Designing a nanobody against bacterial ribosomal protein uL18

The starting design is a 123-residue nanobody that sits across the strands of uL18, a protein of the bacterial large ribosomal subunit, and reaches a neighboring helix. All structures and binding outcomes here are computed, and none has been checked by experiment.

Target sequence: MRRHKRVRAKVAGTKARPRISVFKSNRNLLVQFIDDQTGKTILSIKGSVSKSNKAKGTKTEKASSIAKALSEKAKEMGIKEAVLDRGGSKYHGRIKALVEGLRAGGLKI

Starting nanobody: EVQLVESGGGLVQPGRSLTLSCAASGFTFGDSVYGWYRQAPGKQRELVAAIFEDETKYADSVKGRFTISRDNAKNSIYLQMNSLRPEDTALYYCAIRILLDGEVTISPDGMYWGQGTQVTVSS

Folding the sequences together gives this model.
Amino acid sequence: MRRHKRVRAKVAGTKARPRISVFKSNRNLLVQFIDDQTGKTILSIKGSVSKSNKAKGTKTEKASSIAKALSEKAKEMGIKEAVLDRGGSKYHGRIKALVEGLRAGGLKI
Amino acid sequence: EVQLVESGGGLVQPGRSLTLSCAASGFTFGDSVYGWYRQAPGKQRELVAAIFEDETKYADSVKGRFTISRDNAKNSIYLQMNSLRPEDTALYYCAIRILLDGEVTISPDGMYWGQGTQVTVSS
Repeated sequence: MRRHKRVRAKVAGTKARPRISVFKSNRNLLVQFIDDQTGKTILSIKGSVSKSNKAKGTKTEKASSIAKALSEKAKEMGIKEAVLDRGGSKYHGRIKALVEGLRAGGLKI
Repeated sequence: EVQLVESGGGLVQPGRSLTLSCAASGFTFGDSVYGWYRQAPGKQRELVAAIFEDETKYADSVKGRFTISRDNAKNSIYLQMNSLRPEDTALYYCAIRILLDGEVTISPDGMYWGQGTQVTVSS
């Protein structure tokens, strides 16, 4: 019914409450915290799954590991909030693991 | 040393097409983020398009008109710009963010820029 436009049109980040942008592929997850007021990326991290290990839980575990690293750095920088930009992705799997990990690390999303 | 060289800019009439190219050298292999940015006079530099592996993202102002792509064999990235408009006039920069797996990178670390190529769309 509603598909693309509303979610994307309403998501904008600031330095204090950055937008969480996610690129995901079969082997990689790239997460960026973006300040849309300046157009600059504040933080970036990628996590890849080993070519020899393709178990489903491995991708979710990597998303949680990325979330832990990001939340620790965000805390050091005084970033307490963020807003998720799903970019049309559904809230499950690696995206869900990422967001829940960030929340567990102290970010209000 | 990482070097990025843009080419393909020029003066074109509205509605025409251009393809920008960026040849990259001097960096390590892998899953880098490649992007095209532009800066119009008096404005801040803005993201136009980004590609990471097979995933792309675009600024709303260029969606459906511009396409980013890469050729790993030639270590190059491209921006196909169709249906050009006067507001697309800007200095276009190629950029790469080199990321280490599992490590948080704080801007501007890991970010490399070309010198830019001018695109002018004018009647």

Numbering is sequential along each chain, without an antibody scheme. The nanobody's CDR3 loop pairs with a target strand, with backbone hydrogen bonds from G102, T105 and S107 to target K46, S44 and I42, respectively. Its V104 and I106 lie between that strand and the helix. In CDR2, F52 covers target F23, N28, L30 and K46, while V33 of CDR1 rests on target L30.

Trial 1. E55D+R97Q replaces two loosely engaged residues: E55 grazes target F23 and K24, and R97 grazes target T41 and S44. Predicted binding is improved, and both mutations are kept. D55 rests on target F23 and hydrogen-bonds to the K24 backbone, while Q97 bonds to target S44. The shorter side chains probably place their polar groups better.

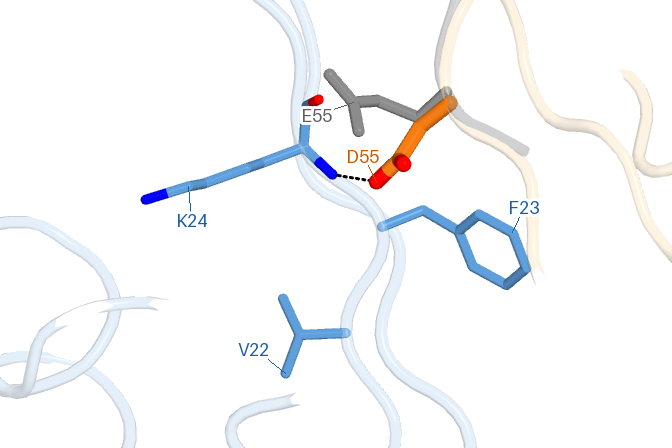
E55D beside target V22, F23 and K24, with the old side chain gray, the new one orange and the target blue. Only one of the repeated predictions is pictured each time, with dashes for its possible hydrogen bonds; some don't hold up in repeat predictions, and the text doesn't count them.

Trial 2. In E53D+D101E+T105L, the outgoing E53 hydrogen-bonds to target S25 and N28, D101 engages target K46, G47 and S48, and T105 pairs with target S44. Predicted affinity is higher, making this the best design so far. Positions 53 and 105 keep their contacts, while E101 restores a salt bridge to target K62 lost in trial 1. Its extra reach may help, though its contribution is not isolated.

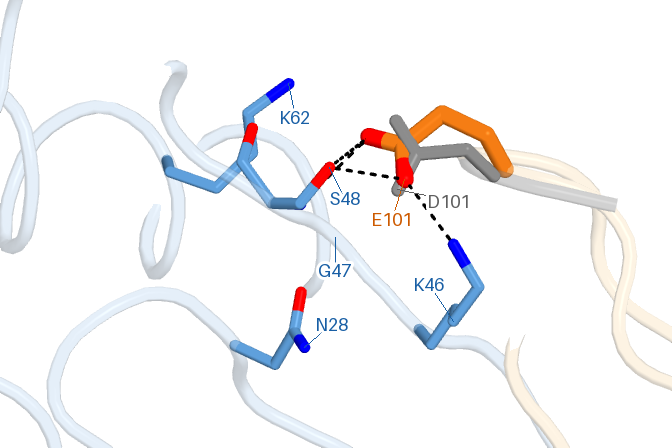
D101E with target K46, G47, S48 and K62.

Trial 3. D31Q+A50L+V104D alters D31, salt-bridged to target R27 and K46; A50, against target F23; and V104, nestled among target L43, I45, A69, L70 and K73. The set is predicted to destabilize the complex severely. The model finds no reliable placement, but burying a charge in the largely nonpolar pocket is a plausible cause.

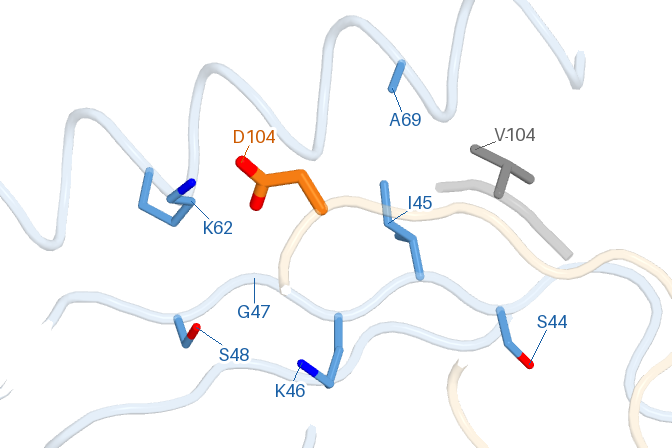
V104D laid onto the earlier design's pose, near target I45, K62 and A69.

Trial 4. F52N+D54G replaces the ring covering target F23 and L30 and an aspartate that skims target K24 and S25. By the model, this variant is far less likely to bind. Its position on the target is uncertain; presumably a small amide cannot replace broad aromatic packing, and glycine may loosen the loop.

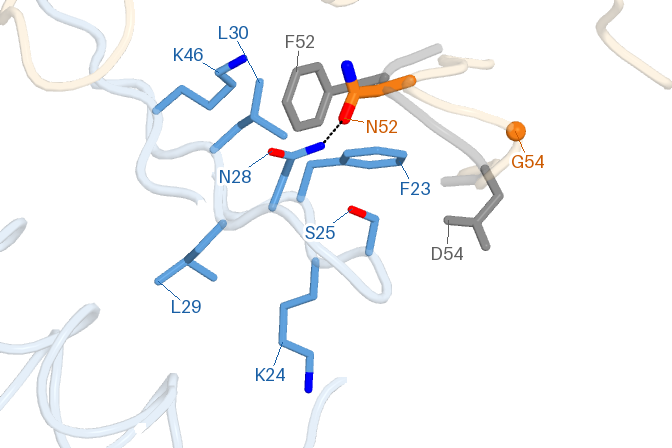
F52N+D54G with target F23, S25, N28, L30 and K46.

Trial 5. K57R+L105T changes K57, which touches target F23 and bonds to the V22 backbone, and L105, paired with target S44. Predicted binding is reduced. Both replacements keep those contacts, and the nanobody's L99 shifts from target L30 to S44, so the contacts offer no clear explanation.

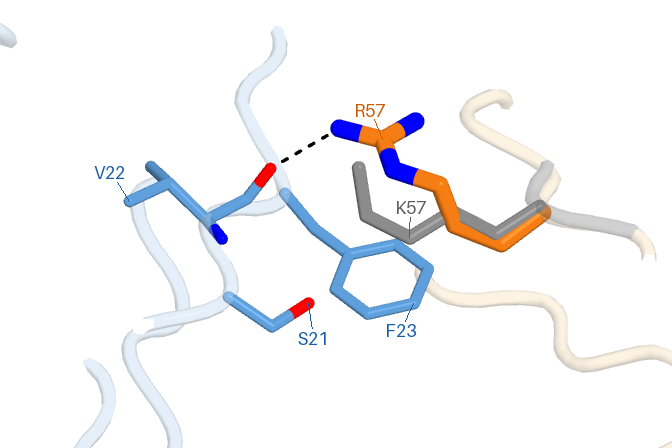
K57R beside target S21, V22 and F23.

Trial 6. V33W+L99V+L100H changes V33 and L99, both against target L30, and L100, which only brushes target K46. Predicted affinity is lower. W33 spreads across target F23, L30 and Q32, and V99 adds contact with target I45, but E101 loses its salt bridge to target K46. More contact need not mean a better fit, and the responsible mutation is unclear.

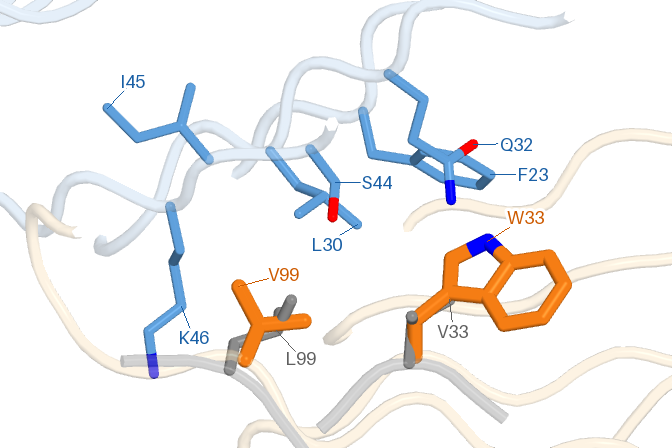
V33W+L99V with target F23, L30, Q32, I45 and K46.

Trial 7. D55E+Q97R+E101D+L105T restores four starting residues, at positions now contacting target F23, K24, S44, K46 to S48, and K62. Together they are predicted to impair binding greatly. E55 loses the hydrogen bond to the target K24 backbone, and R97 the one to target S44. These losses may matter more than charge pairing, since D101 keeps both salt bridges.

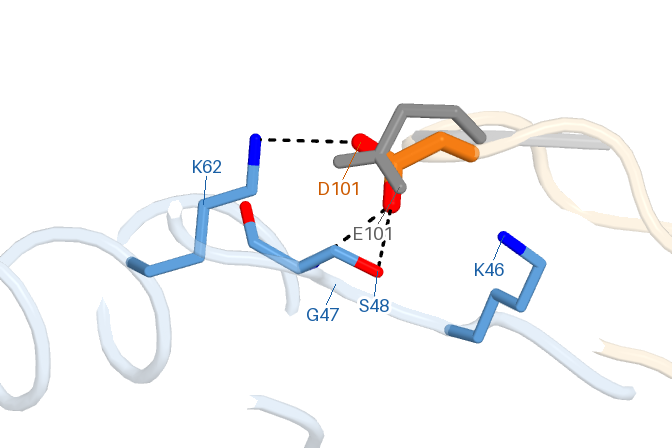
E101D with target K46, G47, S48 and K62.

Trial 8. D31G+D53S+D55S+V104I replaces three aspartates, whose partners include target R27, N28 and K24, and enlarges the pocket valine. Predicted affinity is much lower. The aspartates' salt bridges and side-chain hydrogen bonds disappear, and I104 no longer rests on target L43 or L70. Both lost polar contacts and a poorer pocket fit could contribute.

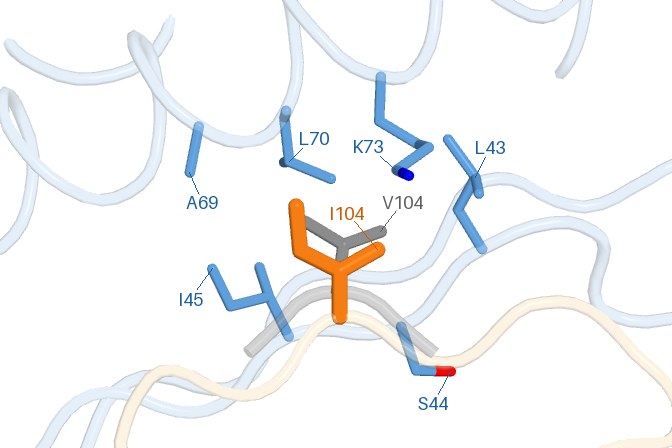
V104I among target L43, I45, A69, L70 and K73.

Trial 9. D55E+L100R+I106G+M111I changes D55, bonded to target K24, and I106, lying on target L43, K73 and M77; L100 and M111 make little or no contact. The combination is predicted to destabilize the complex. E55 loses its hydrogen bond and G106 hardly meets the target, probably leaving a hydrophobic patch uncovered.

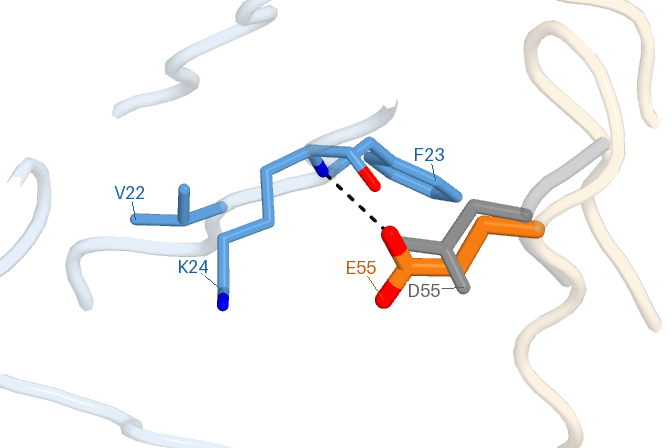
D55E beside target V22, F23 and K24.

Trial 10. D55E+E103G+I106P+P108G revisits the contacts at 55 and 106, along with E103, which grazes target S44 and I45, and P108, which has no lasting contact. Predicted binding is sharply reduced. No dependable pose emerges, though redistributing proline and glycine may disturb the shape CDR3 needs for strand pairing.

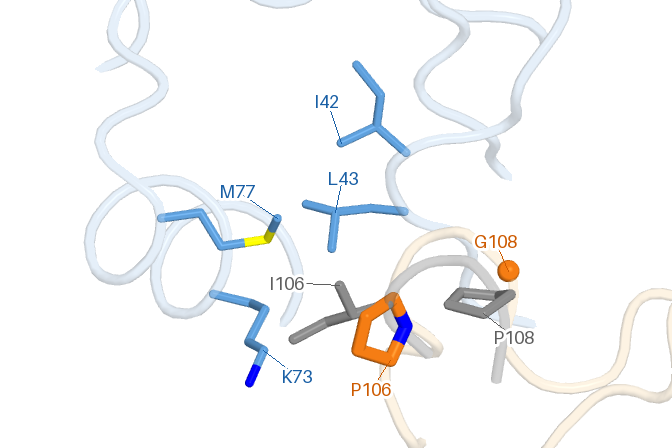
I106P+P108G with target I42, L43, K73 and M77.

Trial 11. D55E+I106G+S107P combines two mutations from trial 9 with a change at S107, which hydrogen-bonds to the backbones of target T41 and I42. The model makes this design much less likely to bind. Positions 55 and 106 lose their hydrogen bond and packing again, and P107 touches both of serine's partners but bonds to neither. Proline has no backbone NH, so it probably interrupts the pairing.

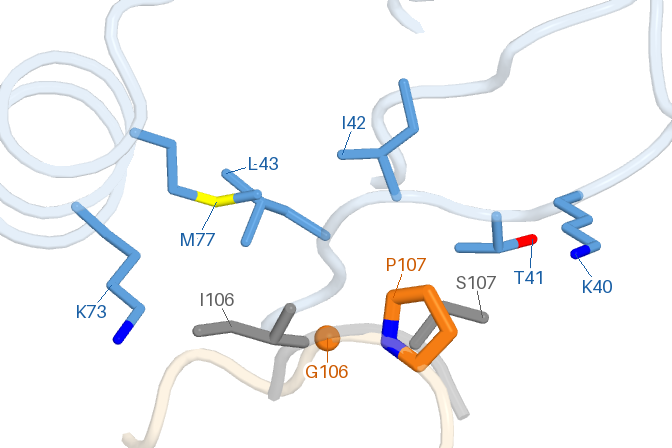
I106G+S107P with target T41, I42, L43, K73 and M77.

Trial 12. D55E+Q97R+L105I+S107A replaces side chains bonded to target K24, S44 and T41, plus the strand-paired L105. Predicted affinity is far lower. Backbone pairing survives at 105 and 107, but all three side-chain hydrogen bonds vanish. The overlap with trial 7 points to positions 55 and 97, although both trials also remove L105.

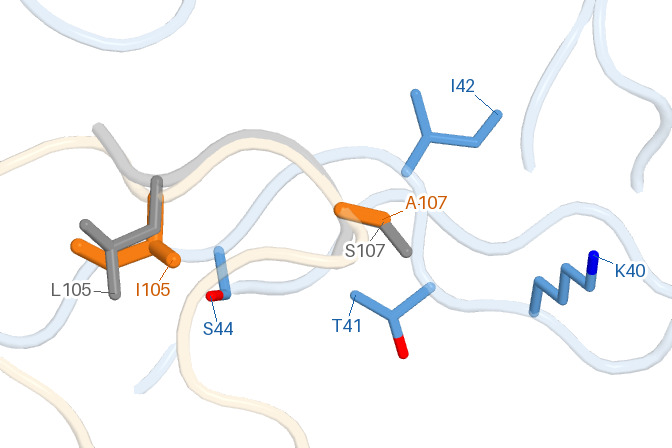
L105I+S107A with target K40, T41, I42 and S44.

Trial 13. F52Q+D55Y+E101M changes two residues resting on target F23 and the glutamate bridging target K46 and K62. It is predicted to impair binding severely. The complex cannot be modelled with confidence. As in trial 4, losing the ring at 52 is a suspect, but two negative charges go as well.

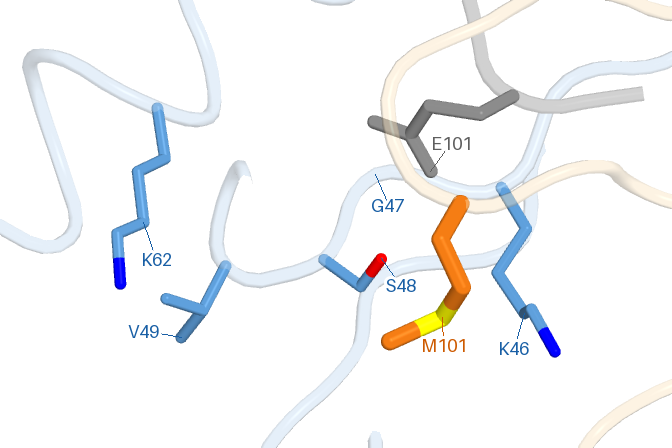
E101M with target K46, S48 and K62.

Trial 14. D31G+S107P replaces the aspartate paired with target R27 and K46 and the serine bonded to target T41 and I42. Predicted binding is greatly reduced. G31 only skims target K46, and P107 leans on target T41 without hydrogen bonds. Each mutation has appeared in another unfavorable set, and either could be costly.

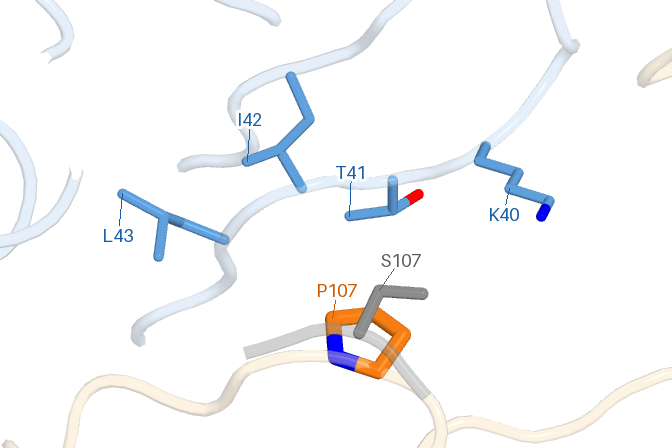
S107P beside target K40, T41, I42 and L43.

Trial 15. V33S+V104T puts hydroxyl groups where valines meet target L30 and the pocket between strand and helix. The pair is predicted to destabilize the complex strongly. S33 makes only glancing contact, T104 keeps just target L43 and K73, and E101 loses both salt bridges. One or both sites probably need a nonpolar side chain.

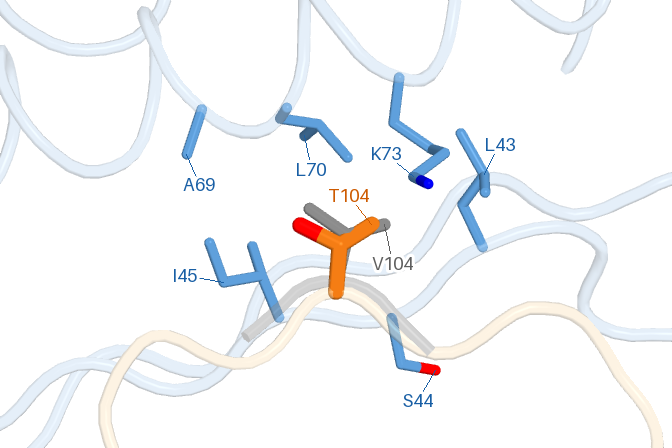
V104T among target L43, I45, A69, L70 and K73.

Trial 16. V33F+I51K+L100P+S107E changes V33 on target L30, S107 on target T41 and I42, and two residues with little or no contact. The set is predicted to stabilize the complex, and all four mutations are kept. F33 covers target F23, L30 and Q32, while K51 and P100 remain peripheral. E107 gives up the bond to target T41 but keeps backbone pairing with I42 and lies against K40. Wider packing and an acid near a lysine may help, though W33 made the same contacts in a set that fared worse.

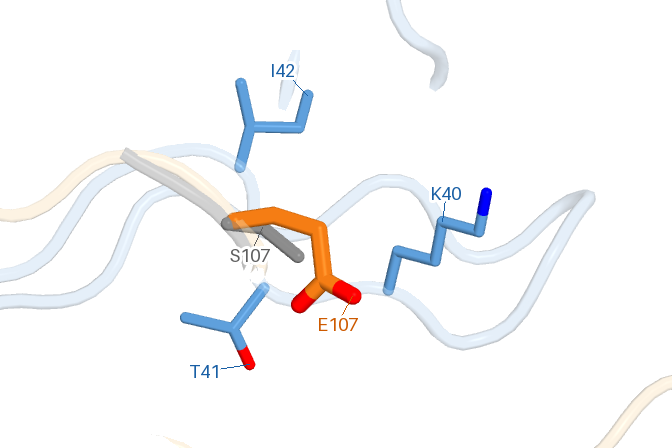
S107E beside target K40, T41 and I42.

The best design overall comes from trial 16 and carries V33F+I51K+E53D+E55D+R97Q+L100P+D101E+T105L+S107E. Its interface is modelled with confidence, and its predicted affinity is far higher than that of the starting design.

Final nanobody: EVQLVESGGGLVQPGRSLTLSCAASGFTFGDSFYGWYRQAPGKQRELVAAKFDDDTKYADSVKGRFTISRDNAKNSIYLQMNSLRPEDTALYYCAIQILPEGEVLIEPDGMYWGQGTQVTVSS

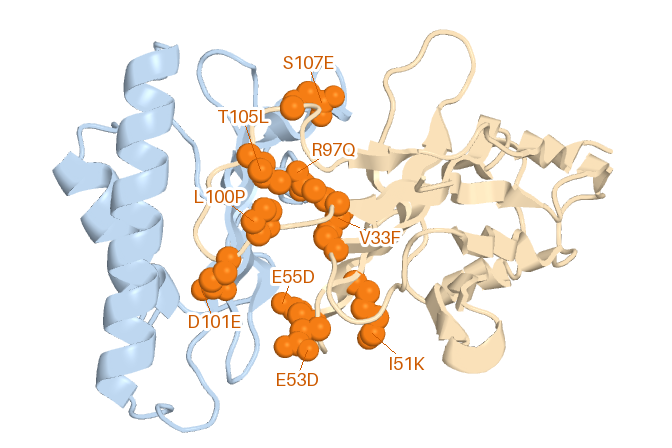
The whole final complex, with the target pale blue, the nanobody pale orange and side chains that differ from the start as orange spheres.

The predictions favor a binder whose CDR3 backbone pairs with target I42, S44 and K46, flanked by two hydrophobic patches. Valine at 104 and isoleucine at 106 fit between strand and helix, while phenylalanines at 52 and 33 cover target F23 and L30. Around these, the favored designs place acids suited to this basic target, with aspartates at 31, 53 and 55 and glutamate at 101, plus glutamine at 97 to bond with target S44. They also carry leucine at 105, for reasons the contacts do not reveal.

The predictions argue against polar residues at 52 or 104, glycine or proline at 106, proline at 107, and lengthening D55 to glutamate. Because every trial combines mutations, each of these preferences remains an inference.